The target is a YcfA-like protein from Chloroflexota.

Target sequence: MATHDKLIAKWRNNPRDVRFEEIDRVLLRVGFTKRQRGTSHAVYTKDAYRLTIPFRQPHILPVYVRQVLQVLDELQELRDEE

Starting binder: SPSKSELKIKYRKIRRKFNINKRKYRRRVAAVAASGKPPSEAEEEEIEQMKSALYDLEDQAEDVKEAIAAA

Here is the predicted structure of the unmutated complex.
């Protein structure tokens, strides 16, 4: 989706300014299943991929943004090779 | 599928690993705080990776606990 591409590009350019809600929206749209047992973190799974994202306001820590981007890049590469 | 007894053993192993790693996490946080300086980016990432690993163990334990209840 074009909207997701712009948002992902923004994250690459400035991983310090990423809100949890942006990560959540993109991961759900790409097909991840979300699980949340409390208020500390959410877990997203798709096939063999698993992402654990601790909540933080106003922005999540860049280490988690980089993890998300790596997974999204791998998923895109798999789609391009089909 | 694993028996209730096997699941209880698995649960205890996960809880033990969680407790060990929680102590390591607490010691690392205390050591960084005792330095008297703000943590470096590398130290922050290390501490966050330890915290994320504790969340993963906690979720694994809860998954096994739910499986025990369903068995």

The structures and binding effects here are all computed, so experiments might tell a different story.

Is the binder mutation E48S expected to enhance or reduce affinity?

Result: It is expected to enhance it greatly. Serine keeps the glutamate's hydrogen bonds and packing with target Y64 but gives up target L61. Binder E44 and E45 now lie against L61, and E44 gains a salt bridge to target R56, so the shorter side chain may let its neighbors settle in. This mutant becomes the reference, the best design so far, on which new mutations are made.

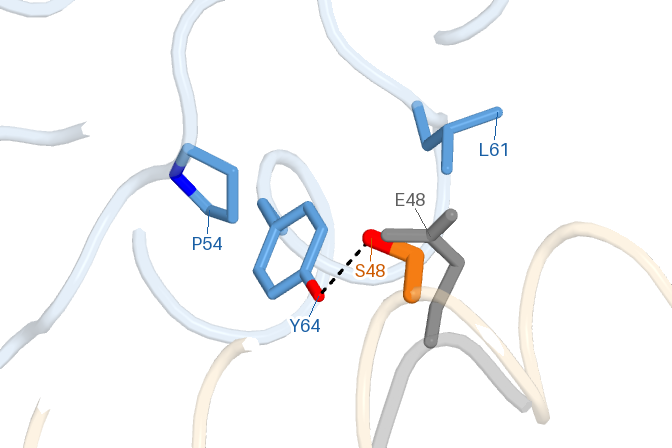
E48S near target P54, L61 and Y64, with the old side chain gray, the new one orange and target residues blue. These views use one predicted model apiece and draw its polar contacts as dashes; the discussion ignores those that don't recur across predictions.

Is the Q49L mutant predicted to bind better than the reference, worse, or the same?

Result: Better. Like glutamine, leucine rests against target V63 and Y64, and the backbone hydrogen bond to Y64 remains. The contacts are unchanged, but a nonpolar side chain plausibly suits this hydrophobic patch better. Q49L is kept.

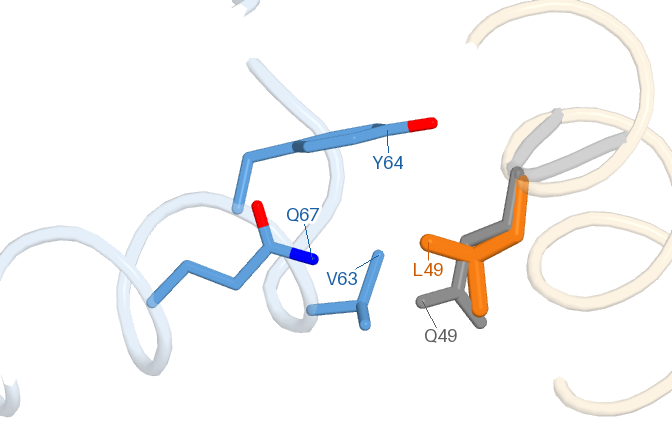
Q49L beside target V63, Y64 and Q67.

Does P38K improve predicted binding?

Result: No, it's roughly neutral. Neither proline nor lysine makes lasting contact with the target from this binder loop, and the reference stands.

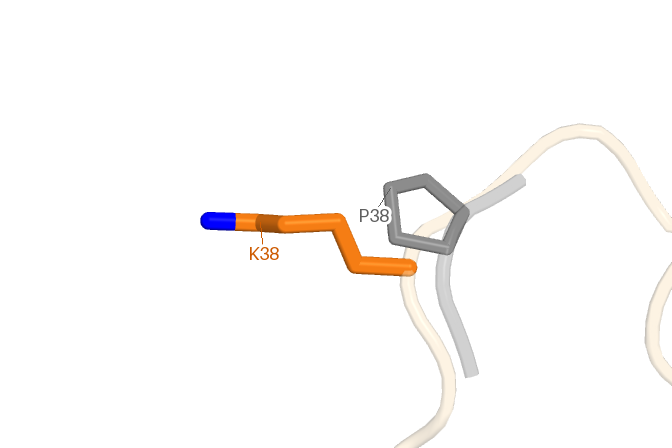
P38K, with no target residue close enough to draw.

Might a mutant combining Y25I, V32I, E41P and S48E be expected to bind more poorly?

Result: Yes, far poorer binding is expected. Binder positions 25 and 32, in the first helix, do not engage the target. In the second helix, proline removes E41's salt bridge to target R16. With glutamate back at 48, binder E44 and E45 also lose the contacts they had gained. This mutant alone cannot apportion the blame, and all four mutations are dropped.

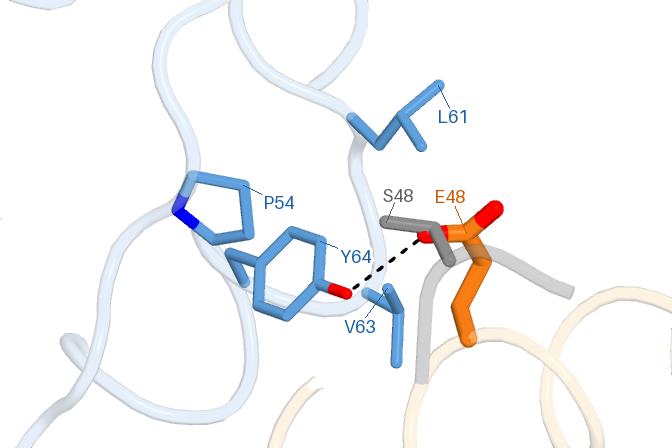
S48E among target P54, L61, V63 and Y64.

I need a binder at least as good as the reference. Is S48E alone predicted to clear that bar?

Result: No, it falls far short. Glutamate regains target L61, while binder E44 and E45 lose it and E44's bridge to target R56 breaks. New contacts with target T52 and R50 apparently cannot compensate. This reversal is enough for a large loss by itself, so serine stays.

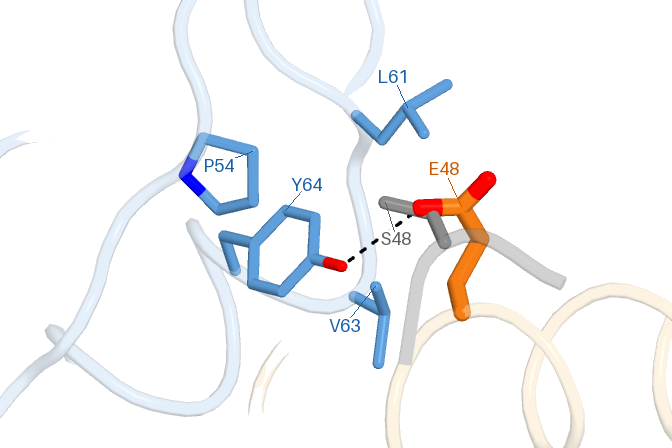
S48E with target P54, L61, V63 and Y64.

Does E44W sacrifice predicted binding strength?

Result: Yes, a great deal. Tryptophan still touches target L61 but cannot replace the salt bridge to target R56. Binder E45 also loses L61, and binder D59 its bridge to target R50. Charge seems more useful than bulk here, and E44 stays.

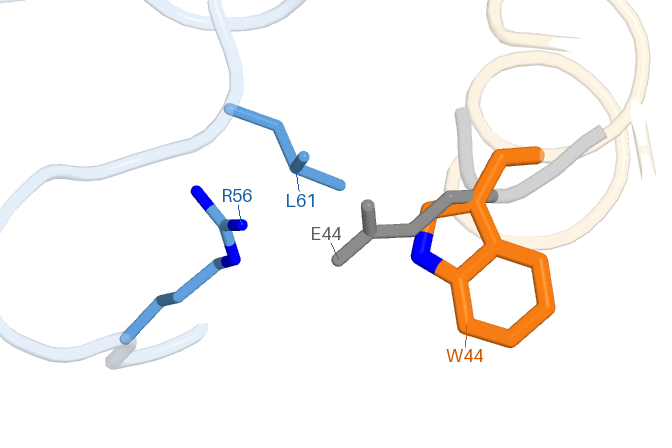
E44W beside target R56 and L61.

Are I14L, S35L and K65L together expected to enhance or reduce affinity?

Result: They are expected to do neither. None of these positions holds a contact with the target before or after. Binder D59's bridge to target R50 disappears at little apparent cost. The reference is unchanged.

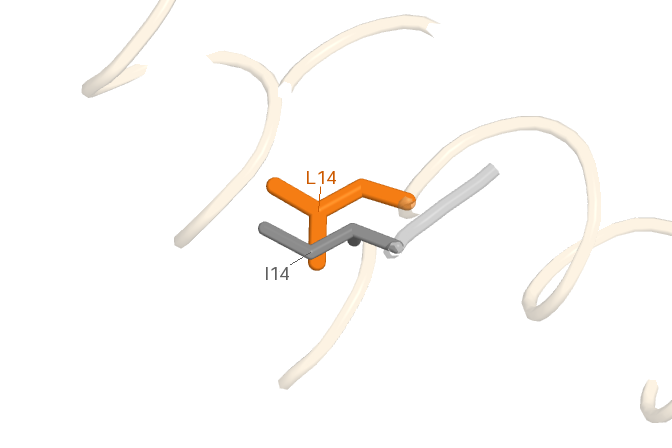
I14L, with no target residue within drawing range.

Is a mutant with K13N, V29S, I47V and S52R predicted to bind better, worse, or the same?

Result: Better. Binder S52 touches only target Y64, whereas arginine also reaches target T52 and P54, hydrogen bonding to the T52 backbone and to target Q67. The other three positions make no persistent contact. Arginine's reach is a tempting explanation, but its effect is not isolated. All four mutations enter the reference.

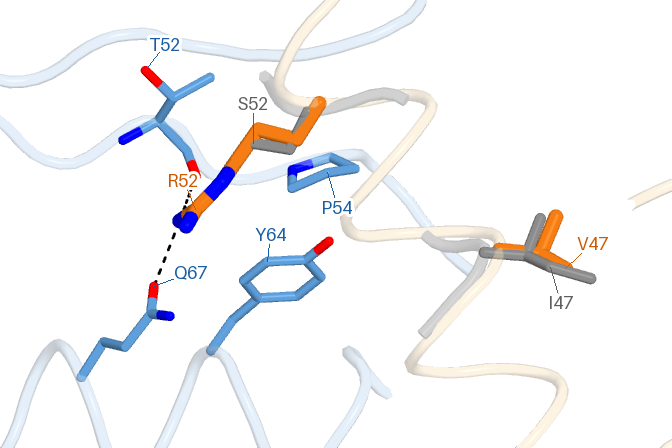
S52R and I47V with target T52, P54, Y64 and Q67.

Does V64A improve modelled binding?

Result: No, it makes little difference. Although position 64 is on the binder's contacting helix, neither valine nor alanine engages the target. Valine stays.

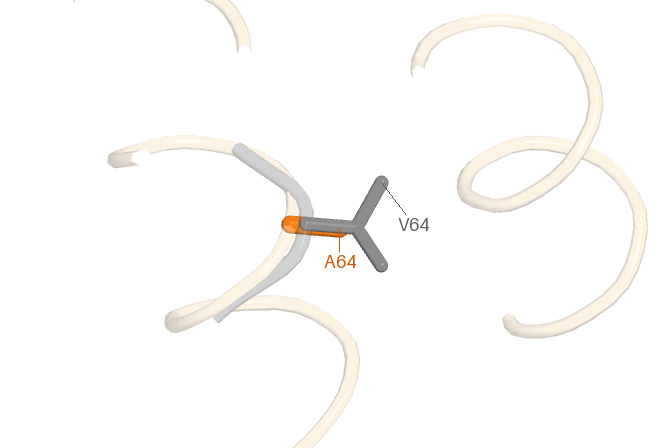
V64A, with no target residue near enough to show.

Might P38K be expected to weaken binding in the current reference?

Result: No, binding should be similar. The loop position still has no stable partner on the target, and proline is again retained.

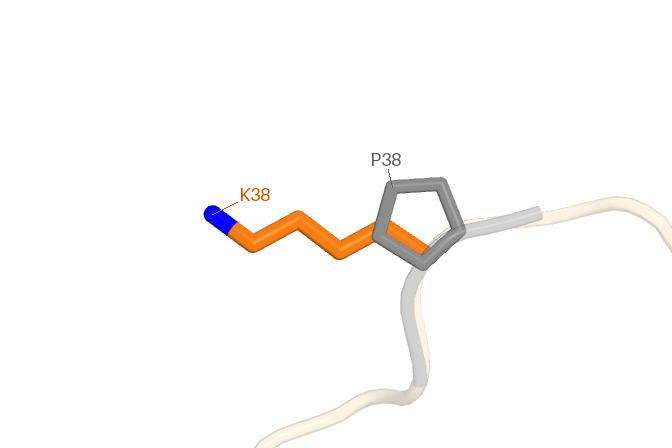
P38K, with no target residue in drawing range.

Is E66Q predicted to be at least as good as the reference?

Result: Yes, it about matches it. Neutral glutamine loses the salt bridge to target R37, suggesting that this pairing near the binder's end is dispensable. The reference keeps E66.

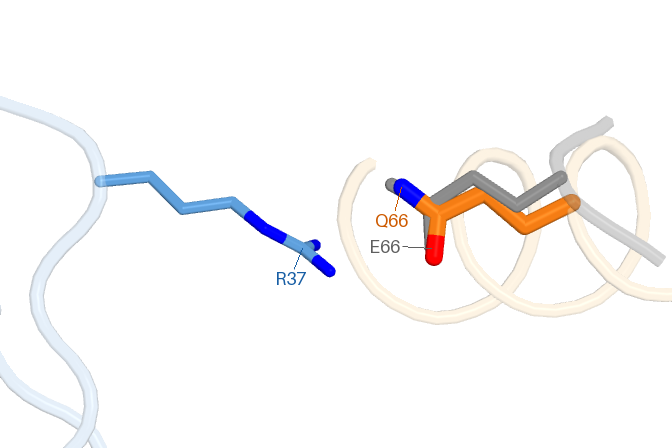
E66Q near target R37.

Does combining S35L, R52S and E58K sacrifice computed binding strength?

Result: No, predicted strength improves. Back at binder position 52, serine gives up arginine's contacts with target T52, P54 and Q67 but hydrogen bonds to target H41 and Y64. Binder K51 now meets H41, and binder Y55 shifts from target P54 toward R37, hydrogen bonding to target S40.

Binder positions 35 and 58 have no lasting target contact. The rearrangement may help, but no single mutation can take the credit, and both serine and arginine at 52 have now appeared in improved mutants. All three mutations are kept.

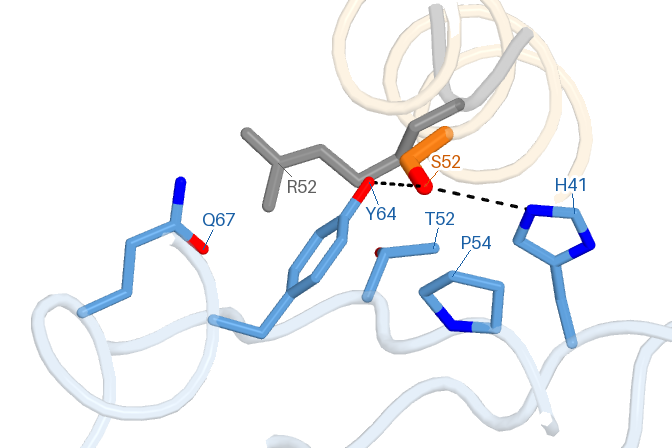
R52S among target H41, T52, P54, Y64 and Q67.

Is S52T expected to raise or lower affinity?

Result: It is expected to lower it. The binder's new threonine sits against target T52, P54 and Y64 but lacks serine's hydrogen bonds to target H41 and Y64. Binder K51 also loses H41. The extra methyl group may keep the hydroxyl from lining up, and serine is retained.

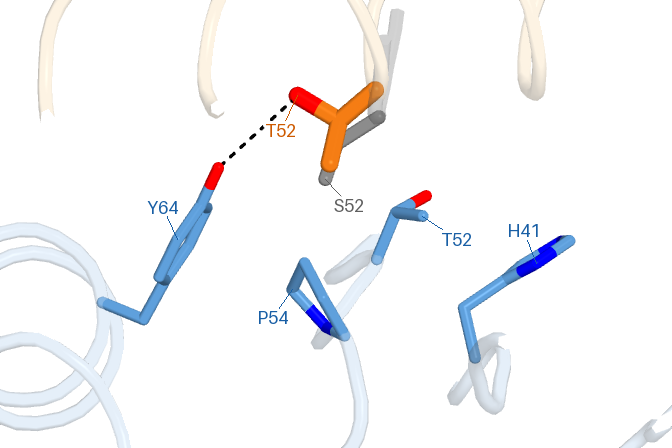
Binder S52T with target H41, T52, P54 and Y64.

Is the binder's K37R mutant predicted to be better, worse, or the same?

Result: About the same. The swap preserves positive charge at a loop position where neither side chain holds on to the target. It is not carried forward.

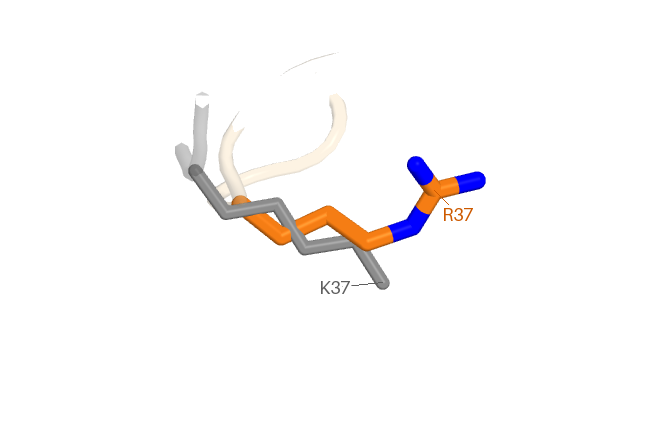
Binder K37R, with no target residue close enough to appear.

Does D56I improve predicted binding?

Result: No, it makes it worse. Aspartate forms a salt bridge with target R50 and a hydrogen bond with target T52, while isoleucine merely leans on T52. Binder S52 loses its hydrogen bonds too. This site appears to need a polar partner, and D56 stays.

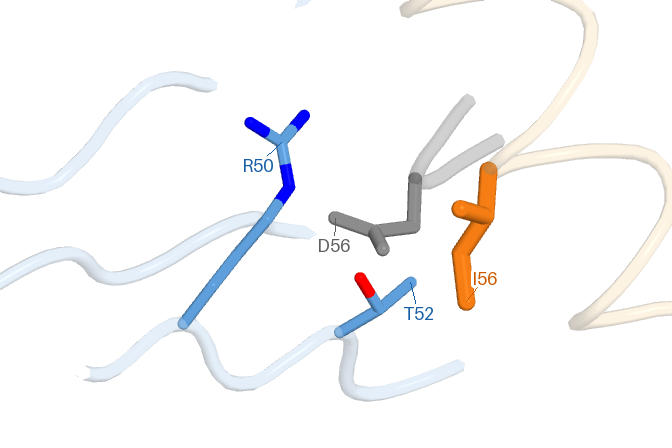
D56I beside target R50 and T52.

Might E62L be expected to bind more poorly?

Result: No, similar binding is expected. Glutamate and leucine both lie against target R37, so the charge seems to add little here. The reference stands.

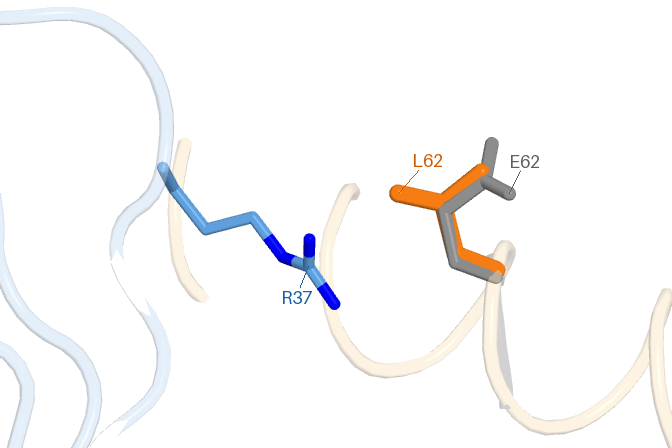
E62L next to target R37.

Is Y55F predicted to clear the bar set by the reference?

Result: Yes, it roughly equals it. Removing the hydroxyl costs the hydrogen bond to target S40, but the ring still contacts target R37 and H41. That bond looks optional, though the reference keeps tyrosine.

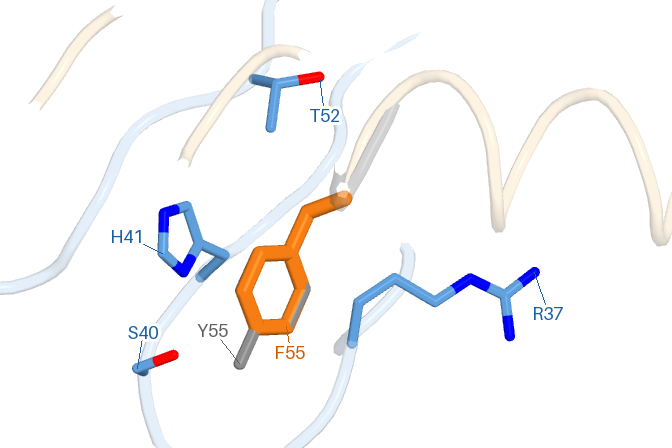
Y55F with target R37, S40, H41 and T52.

Do E45Y, K51N and Y55L together sacrifice predicted binding strength?

Result: Yes, and the loss is large. Tyrosine at 45 forfeits glutamate's salt bridge to target R66 and its hydrogen bond to the target V63 backbone. Binder N51 trades target H41 for a hydrogen bond to Y64, and binder L55 loses target R37 and S40. The whole binder shifts, breaking its bridges to target R16 and R56. The cause cannot be pinned on one mutation, and none is kept.

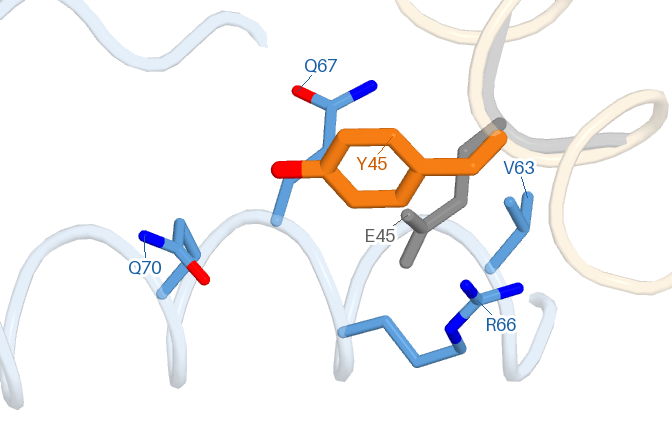
E45Y near target V63, R66, Q67 and Q70, with the old binder laid onto the new pose.

The best design overall is the reference reached with S35L, R52S and E58K. It differs from the start by K13N, V29S, S35L, I47V, E48S, Q49L and E58K, and is predicted to bind far better.

Final binder: SPSKSELKIKYRNIRRKFNINKRKYRRRSAAVAALGKPPSEAEEEEVSLMKSALYDLKDQAEDVKEAIAAA

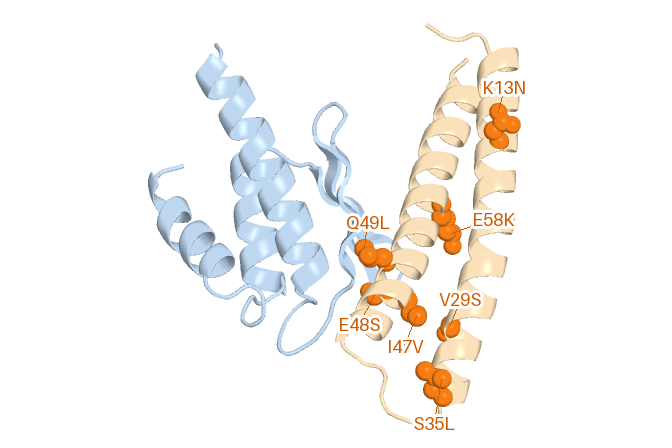
The final complex, with the target pale blue, the binder pale orange and side chains that differ from the start as orange spheres.

The predictions favor an interface carried by the binder's second helix. At its center, they prefer a small serine at 48 against target Y64 and a nonpolar leucine at 49 against target V63 and Y64. Serine beats threonine at binder position 52, although arginine also appears in an improved mutant, and either tyrosine or phenylalanine serves at 55.

On both sides of this center, acidic residues meet the target's arginines. Single mutations support binder E44 opposite target R56 and binder D56 opposite target R50. Binder E41 and E45 pair with target R16 and R66 but are changed only in combinations, while the salt bridges of binder D59 and D63 are not directly tested.

The changes to avoid, according to the predictions, are glutamate at 48, threonine at 52, and hydrophobic replacements such as tryptophan at 44 or isoleucine at 56. The binder's charges at 62 and 66 each appear dispensable, and the loop mutations tried make little difference.